The target is the transcription antitermination protein NusB from Staphylococcaceae.

Target sequence: MKRHEQRKKAFQLLFQTDKNVVELKEARFYEVYQTETFVKSVVDYYIHNQEKVNDEISRYLTGYTIERISKVERNILRLAVSELQSHGAPVKVVIDEAIKLAKNYGDKDSHRFVNGVLKNFAVQNEG

Starting minibinder sequence: QDRIERLIQDFIQLVKIFMDFLRDLIDEAEDDEEESEEIEEEIEKLLEIAIKWAIYELREALRQ

Folding the sequences together gives this model.
Amino acid sequence: MKRHEQRKKAFQLLFQTDKNVVELKEARFYEVYQTETFVKSVVDYYIHNQEKVNDEISRYLTGYTIERISKVERNILRLAVSELQSHGAPVKVVIDEAIKLAKNYGDKDSHRFVNGVLKNFAVQNEG
Amino acid sequence: QDRIERLIQDFIQLVKIFMDFLRDLIDEAEDDEEESEEIEEEIEKLLEIAIKWAIYELREALRQ
């Protein structure tokens, strides 16, 4: 499975399990979580680091809480930040992939929103 | 009242996302007959999840 598809499946797993509405083992594409090491590690990182990831995202949401942004946008951001922190992926690669997910699943402006938030992680990492 | 409008928009967005999941699932299953049967099972499971999410969103809206 190509890395782009692995990121898409990881997003779909995070979206379905948001708010614990669906347990991970009941989510569609759970077999991908079981077989693809990248998917498992990123999803596990978010599951075990939820407060940290959500707090870091919230720093850049000026005037909004993470619960008030769209379900698509928050779970794309959660995937992106979790990949950055678990795999040390280059921020530009993570941003480009998050923009693709936002264009595929989000509203017309979602890609600009996720790009604006994630760019702050590039500045932070260069320091 | 604003709460009801937000609930409607959240539900519409949820439906759009699950329709996109369905489209991705169908696109991955070309004309392979064995894959078609598996895809039907996955569609049924995906619909069950969408129903759980709709119930959750409704309960949260009523809870305030």
């Amino acid at each position: 499975m190509k890395r782009h598809e692995q990121r898409k499946k990881a997003f779909q797993l995070l979206f379905q399990t948001d708010k614990n509405v669906v347990e991970l083992k009941e989510a569609r594409f759970y077999e991908v979580y079981q077989t693809e090491t990248f998917v498992k590690s990123v999803v596990d990182y978010y599951i075990h680091n939820q407060e940290k990831v959500n707090d870091e995202i919230s720093r850049y949401l000026t005037g909004y809480t993470i619960e008030r942004i769209s379900k698509v946008e928050r779970n794309i951001l959660r995937l992106a930040v979790s990949e950055l922190q678990s795999h040390g992926a280059p921020v530009k690669v993570v941003i480009d992939e998050a923009i693709k997910l936002a264009k595929n699943y989000g509203d017309k402006d979602s890609h600009r929103f996720v790009n604006g938030v994630l760019k702050n992680f590039a500045v932070q990492n260069e320091g | 009242q604003d709460r009801i409008e937000r609930l409607i928009q959240d539900f519409i967005q949820l439906v759009k996302i699950f329709m996109d999941f369905l489209r991705d699932l169908i696109d991955e299953a070309e004309d392979d007959e064995e894959e078609s049967e598996e895809i039907e099972e996955e569609i049924e499971k995906l619909l069950e999840i969408a129903i759980k999410w709709a119930i959750y969103e409704l309960r949260e809206a009523l809870r305030q």

Every structure and change in binding described here is computed by a model, not measured.

## Mutant 1: Phe21→Met

Q: The starting design cannot be placed reliably on NusB, so the contacts of Phe21, in the binder's first helix, are unknown. What does Phe21→Met do?

A: The mutant ranks better and becomes the current lead. Met21 rests against target Gln12, Gln16, Arg28 and Phe29. Its flexible chain probably fits among them more easily than a rigid ring.

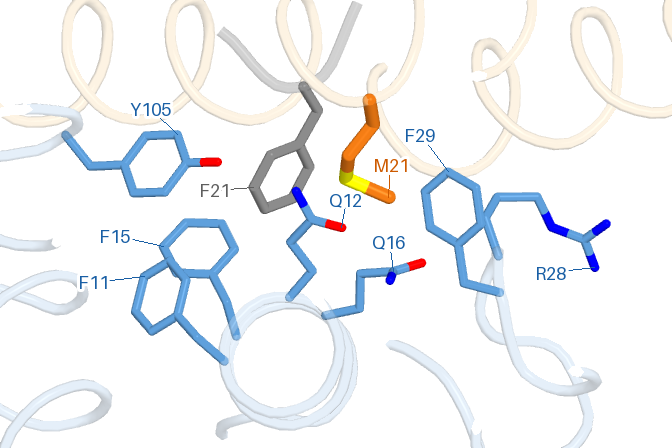
Phe21→Met, with the old side chain gray, the new one orange, and target residues including Gln12, Gln16, Arg28 and Phe29 blue. Only one of the repeated predictions is pictured each time, with dashes for its possible hydrogen bonds; the text counts only contacts that most of the models share.

## Mutant 2: Ile17→Val

Q: One turn away, binder Ile17 lies against target Phe11, Phe15 and Tyr105. How does Ile17→Val, which removes a carbon, compare?

A: It scores above the current lead and takes its place. Valine meets the same aromatic rings, and binder Gln13 gains a hydrogen bond to target Ser70. The smaller side chain may let the helix settle more snugly.

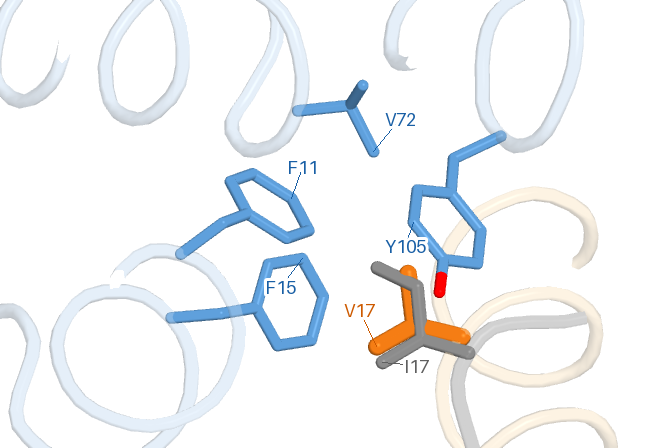
Ile17→Val among target Phe11, Phe15, Val72 and Tyr105.

## Mutant 3: Leu46→Ile

Q: In the binder's second helix, Leu46 touches target Arg28. Does moving its branch point, with Leu46→Ile, matter?

A: Predicted affinity is lower, so leucine stays. Ile46 still touches Arg28, but binder Lys45 leaves that residue and hydrogen-bonds to the target's Ala27 backbone, while binder Leu25 loses target Phe29. The new shape seems to disturb nearby packing.

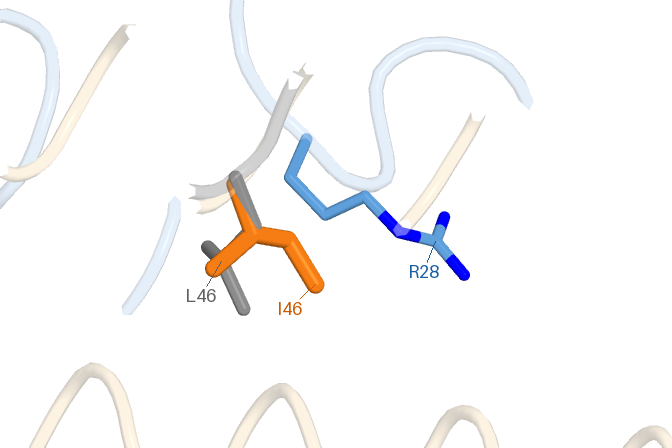
Leu46→Ile beside target Arg28.

## Mutant 4: Glu42→Tyr

Q: Binder Glu42, also in the second helix, forms a salt bridge with target Arg28. What follows from Glu42→Tyr?

A: The mutant ranks worse and is dropped. Tyrosine leans on Arg28 and hydrogen-bonds to target Glu31 and the Phe29 backbone. Accommodating the bulky ring may cost more than these contacts return.

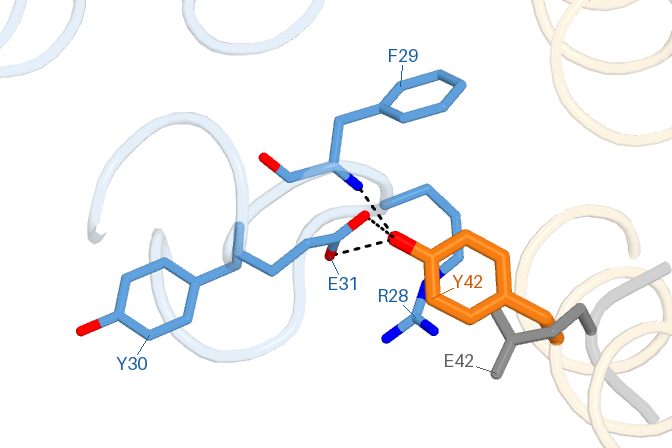
Glu42→Tyr near target Arg28, Phe29 and Glu31.

## Mutant 5: Trp53→Gln

Q: Farther along that helix, binder Trp53 contacts target Gln16, Asp18, Lys19, Val21 and Lys71, and hydrogen-bonds to the Gln16 backbone. How does Trp53→Gln fare?

A: It ranks about the same and is not adopted. Glutamine keeps the backbone bond and the Val21 contact, and hydrogen-bonds to Lys71, which perhaps offsets the lost ring packing.

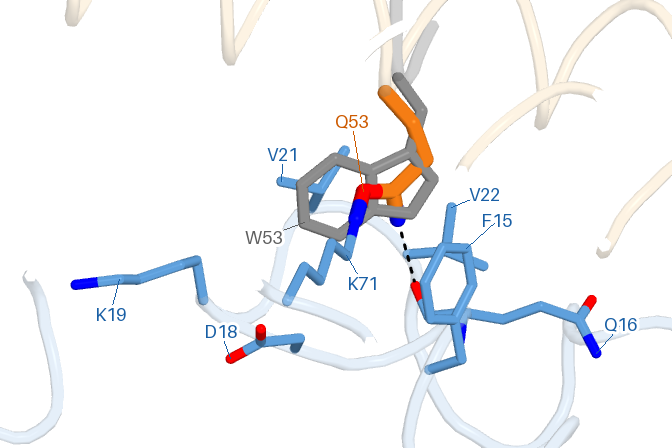
Trp53→Gln with target Gln16, Asp18, Lys19, Val21 and Lys71.

## Mutant 6: Ile49→Thr

Q: Binder Ile49, in the second helix, sits against target Val22, Ala27 and Arg28. What happens with the smaller, more polar Ile49→Thr?

A: Predicted affinity is essentially unchanged, and isoleucine stays. Threonine only grazes target Gln16, Val22 and Arg28, suggesting that extensive packing here is dispensable.

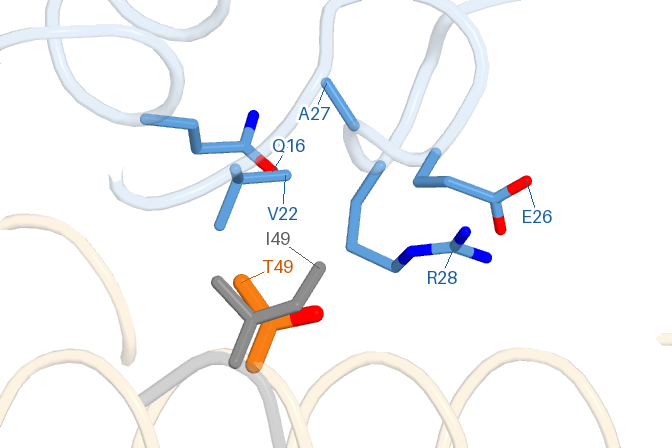
Ile49→Thr near target Gln16, Val22, Ala27 and Arg28.

## Mutant 7: Leu46→Lys

Q: Binder Leu46 offers target Arg28 a hydrocarbon surface. What does the replacement Leu46→Lys do?

A: It scores far below the current lead. The model no longer finds a dependable binding arrangement, so there are no contacts to read. Repulsion between lysine and the positive Arg28, along with lost hydrophobic packing, is a plausible cause.

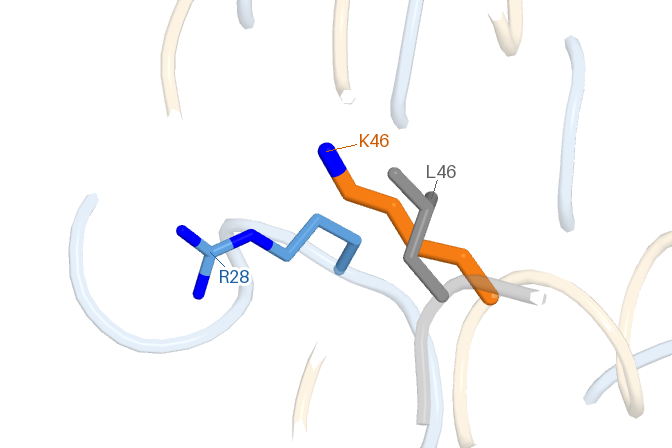
Leu46→Lys with target Arg28.

## Mutant 8: Leu14→Thr

Q: In the first helix, binder Leu14 rests on target Phe15. How does Leu14→Thr compare?

A: It ranks worse and is set aside. Threonine still reaches Phe15, but binder Phe18 shifts from that ring to target Gln16. A short, polar side chain probably covers the aromatic surface less well.

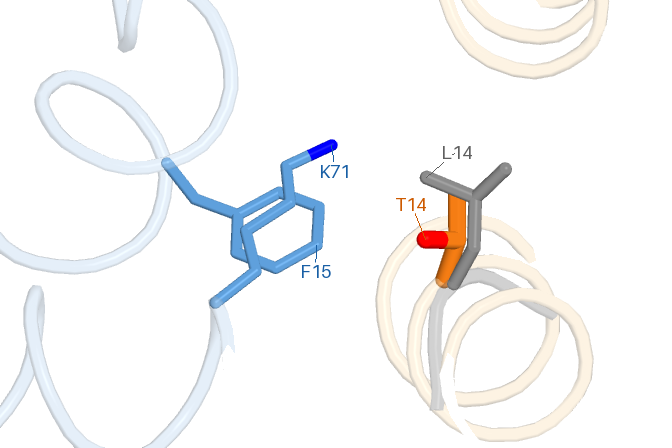
Leu14→Thr beside target Phe15 and Lys71.

## Mutant 9: Leu14→Glu

Q: What if the same binder leucine, against target Phe15, takes on a negative charge through Leu14→Glu?

A: Predicted affinity is lower, so Leu14 remains. Glutamate touches target Phe15 and Lys71 without forming a salt bridge, and binder Trp53 loses its packing against target Gln16. As with threonine, polarity seems a poor match for Phe15.

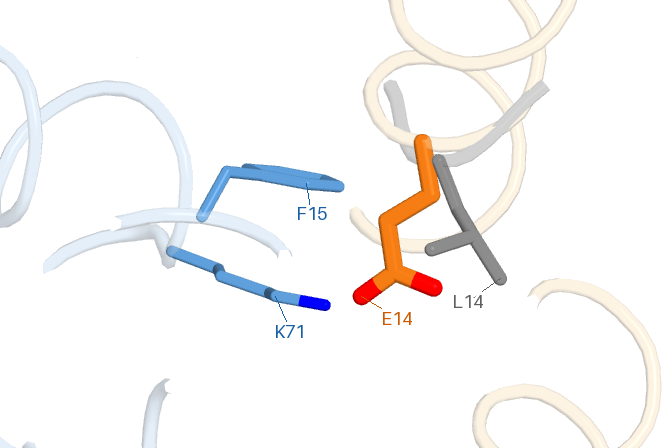
Leu14→Glu beside target Phe15 and Lys71.

## Mutant 10: Trp53→His

Q: Binder Trp53 spans target Gln16, Asp18, Lys19, Val21 and Lys71. What does a smaller ring do, in Trp53→His?

A: This mutant ranks better and becomes the current lead. Histidine keeps the hydrogen bond to the Gln16 backbone, lies against Gln16, Val21 and Lys71, and adds a hydrogen bond to Lys71. It may combine tryptophan's ring packing with glutamine's polar bonding. Nearby, binder Ile49 trades target Ala27 for Gln16, and binder Met21 loses target Arg28.

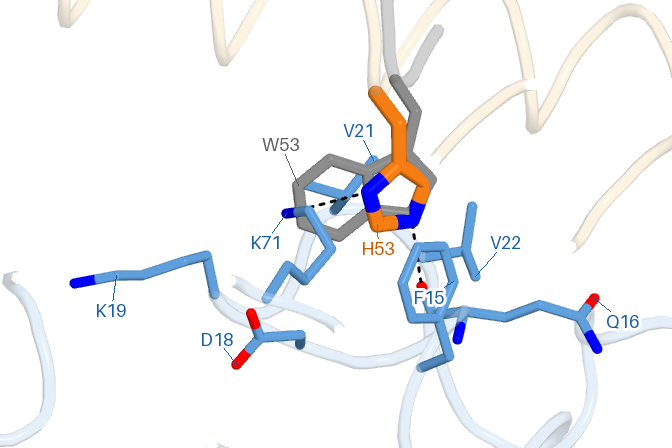
Trp53→His with target Gln16, Val21 and Lys71.

## Mutant 11: Leu46→Ile with His53

Q: Binder Leu46 still touches target Arg28. How does Leu46→Ile fare now that the binder carries His53?

A: It scores below the current lead. Ile46 keeps the Arg28 contact, but binder Lys45 again loses it, and binder Leu25 again loses target Phe29. The repetition suggests that isoleucine's shape is responsible.

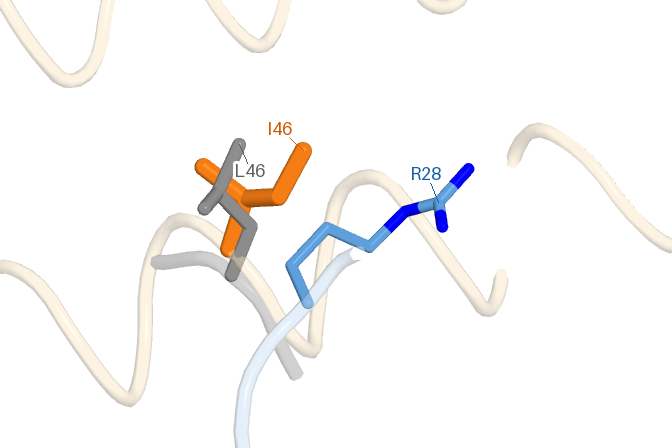
Leu46→Ile next to target Arg28.

## Mutant 12: Leu25→Ala

Q: Binder Leu25, in the first helix, contacts target Phe29. What comes of shortening it with Leu25→Ala?

A: Predicted affinity is far lower, and leucine is kept. Alanine still touches Phe29, but binder Asp24 loses its salt bridge to target Lys9, and binder Ile39 and Ile43 meet target Arg28 as binder Lys45 leaves it. Leucine's bulk may hold both helices in position.

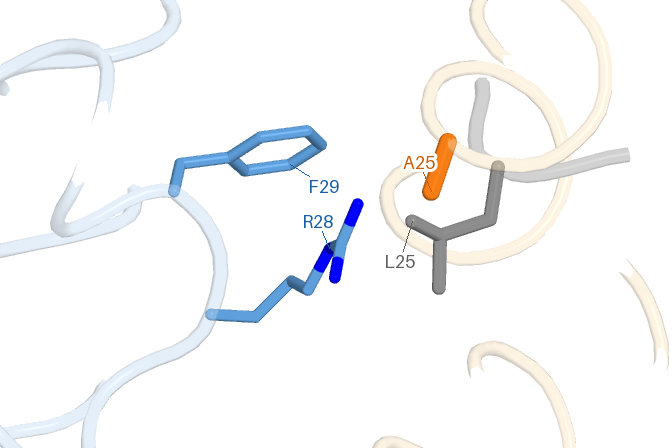
Leu25→Ala near target Arg28 and Phe29.

## Mutant 13: Ile49→Leu

Q: Binder Ile49 now touches target Gln16, Val22 and Arg28. How does its isomer perform, in Ile49→Leu?

A: It ranks far worse and is discarded. Leucine retains only Val22, and binder Leu25 loses target Phe29. Since threonine is tolerated in an earlier lead and, like isoleucine, branches next to the backbone, shape may matter more here than hydrophobicity.

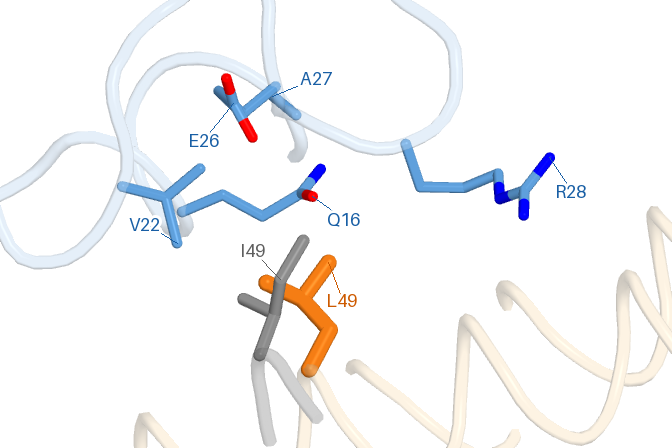
Ile49→Leu among target Gln16, Val22 and Arg28.

## Mutant 14: Leu46→Phe

Q: Where binder Leu46 meets target Arg28, what does the aromatic replacement Leu46→Phe do?

A: It scores below the current lead. The ring reaches target Phe29 as well as Arg28, and binder Ile49 regains target Ala27. These added contacts do not explain the decline.

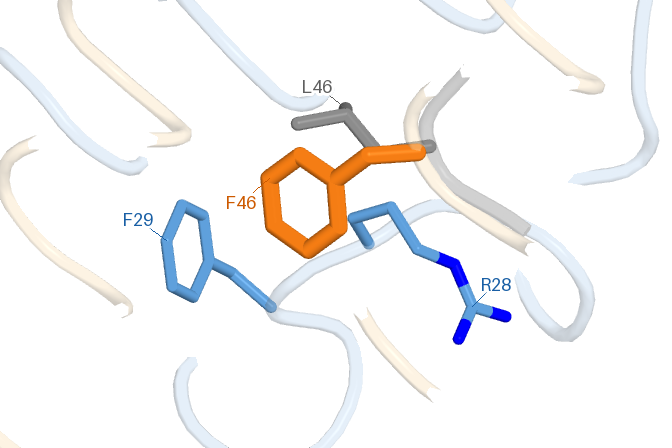
Leu46→Phe with target Arg28 and Phe29.

## Mutant 15: Lys45→Tyr

Q: Binder Lys45, in the second helix, lies against target Arg28, with their positive charges close together. What is the effect of Lys45→Tyr?

A: The mutant ranks worse, so lysine stays. Tyrosine instead contacts target Glu26 and hydrogen-bonds to its backbone, while binder Ile49 exchanges target Gln16 and Arg28 for Ala27. The lost packing may outweigh any relief from repulsion.

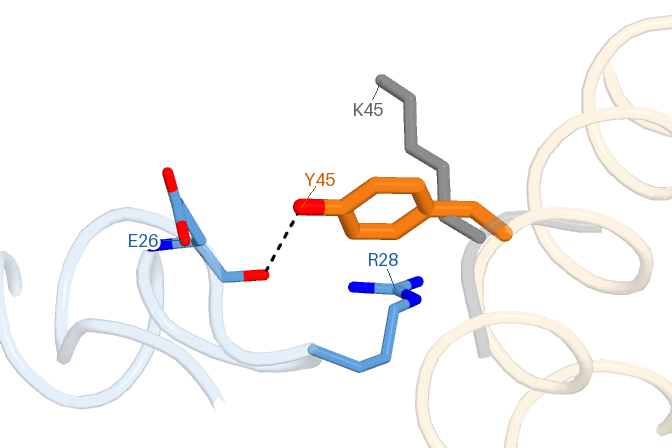
Lys45→Tyr near target Glu26 and Arg28.

## Mutant 16: Asp10→Glu

Q: Binder Asp10, in the first helix, just brushes target Ser70. Does lengthening it with Asp10→Glu matter?

A: It scores about level with the current lead and is not retained. Glutamate rests against Ser70 and hydrogen-bonds to the target's Lys71 backbone. That bond may only replace one with water.

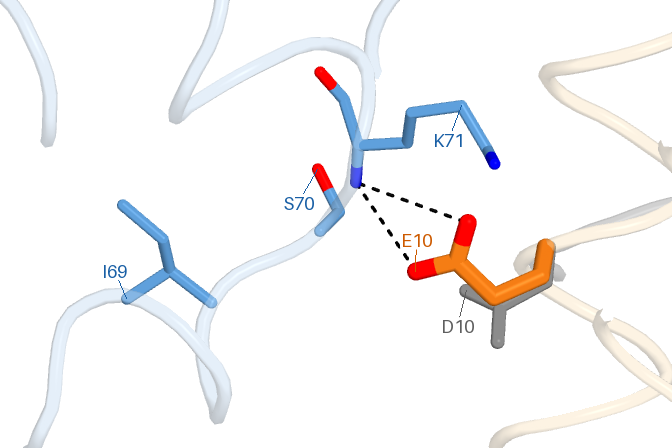
Asp10→Glu beside target Ile69, Ser70 and Lys71.

## Mutant 17: Glu42→Arg

Q: Binder Glu42 pairs with target Arg28 in a salt bridge. What happens when Glu42→Arg reverses its charge?

A: Predicted affinity is about the same, and glutamate stays. Arginine makes only glancing contact with target Arg28 and Glu31. The salt bridge thus appears dispensable, and its loss alone is unlikely to explain the tyrosine result.

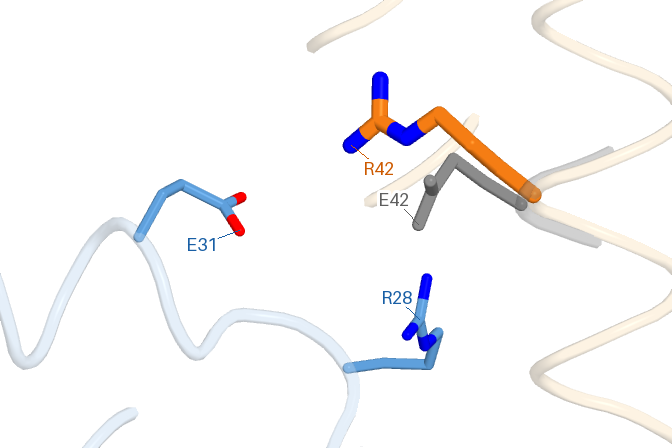
Glu42→Arg near target Arg28 and Glu31.

## What the predictions favor

The best design carries Phe21→Met, Ile17→Val and Trp53→His. It ranks far better than the start and has a confidently predicted interface.

Final sequence: QDRIERLIQDFIQLVKVFMDMLRDLIDEAEDDEEESEEIEEEIEKLLEIAIKHAIYELREALRQ

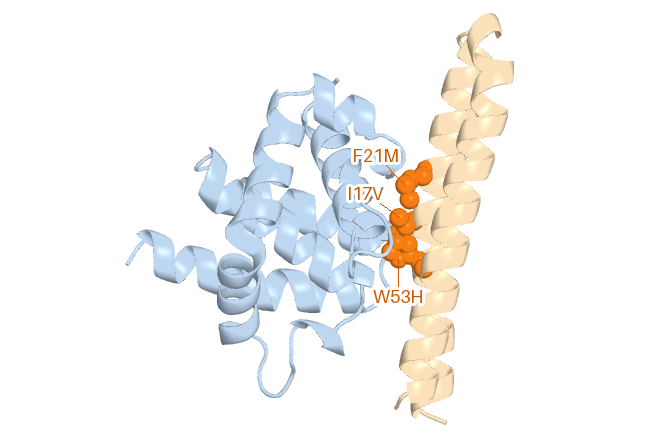
The final complex, with the target pale blue, the binder pale orange, and the side chains that differ from the start as orange spheres.

On the binder's first helix, the predictions favor well-fitted hydrophobic side chains: Leu14 on target Phe15, compact Val17 among target Phe11, Phe15 and Tyr105, and flexible Met21 and full-sized Leu25 on target Phe29. Binder Asp20 and Asp24 form salt bridges with target Lys8, and Asp24 with target Lys9 too, though neither aspartate is tested by replacement.

On the second helix, they favor Leu46 and Lys45 against target Arg28, a side chain branched next to the backbone at position 49, and a small polar ring at position 53 that hydrogen-bonds to target Gln16 and Lys71.

In the binder, they disfavor polar residues at 14, alanine at 25, tyrosine at 42 or 45, isoleucine, phenylalanine and especially lysine at 46, and leucine at 49. Against NusB, side chains that preserve the surrounding packing generally appear more valuable than extra contacts alone.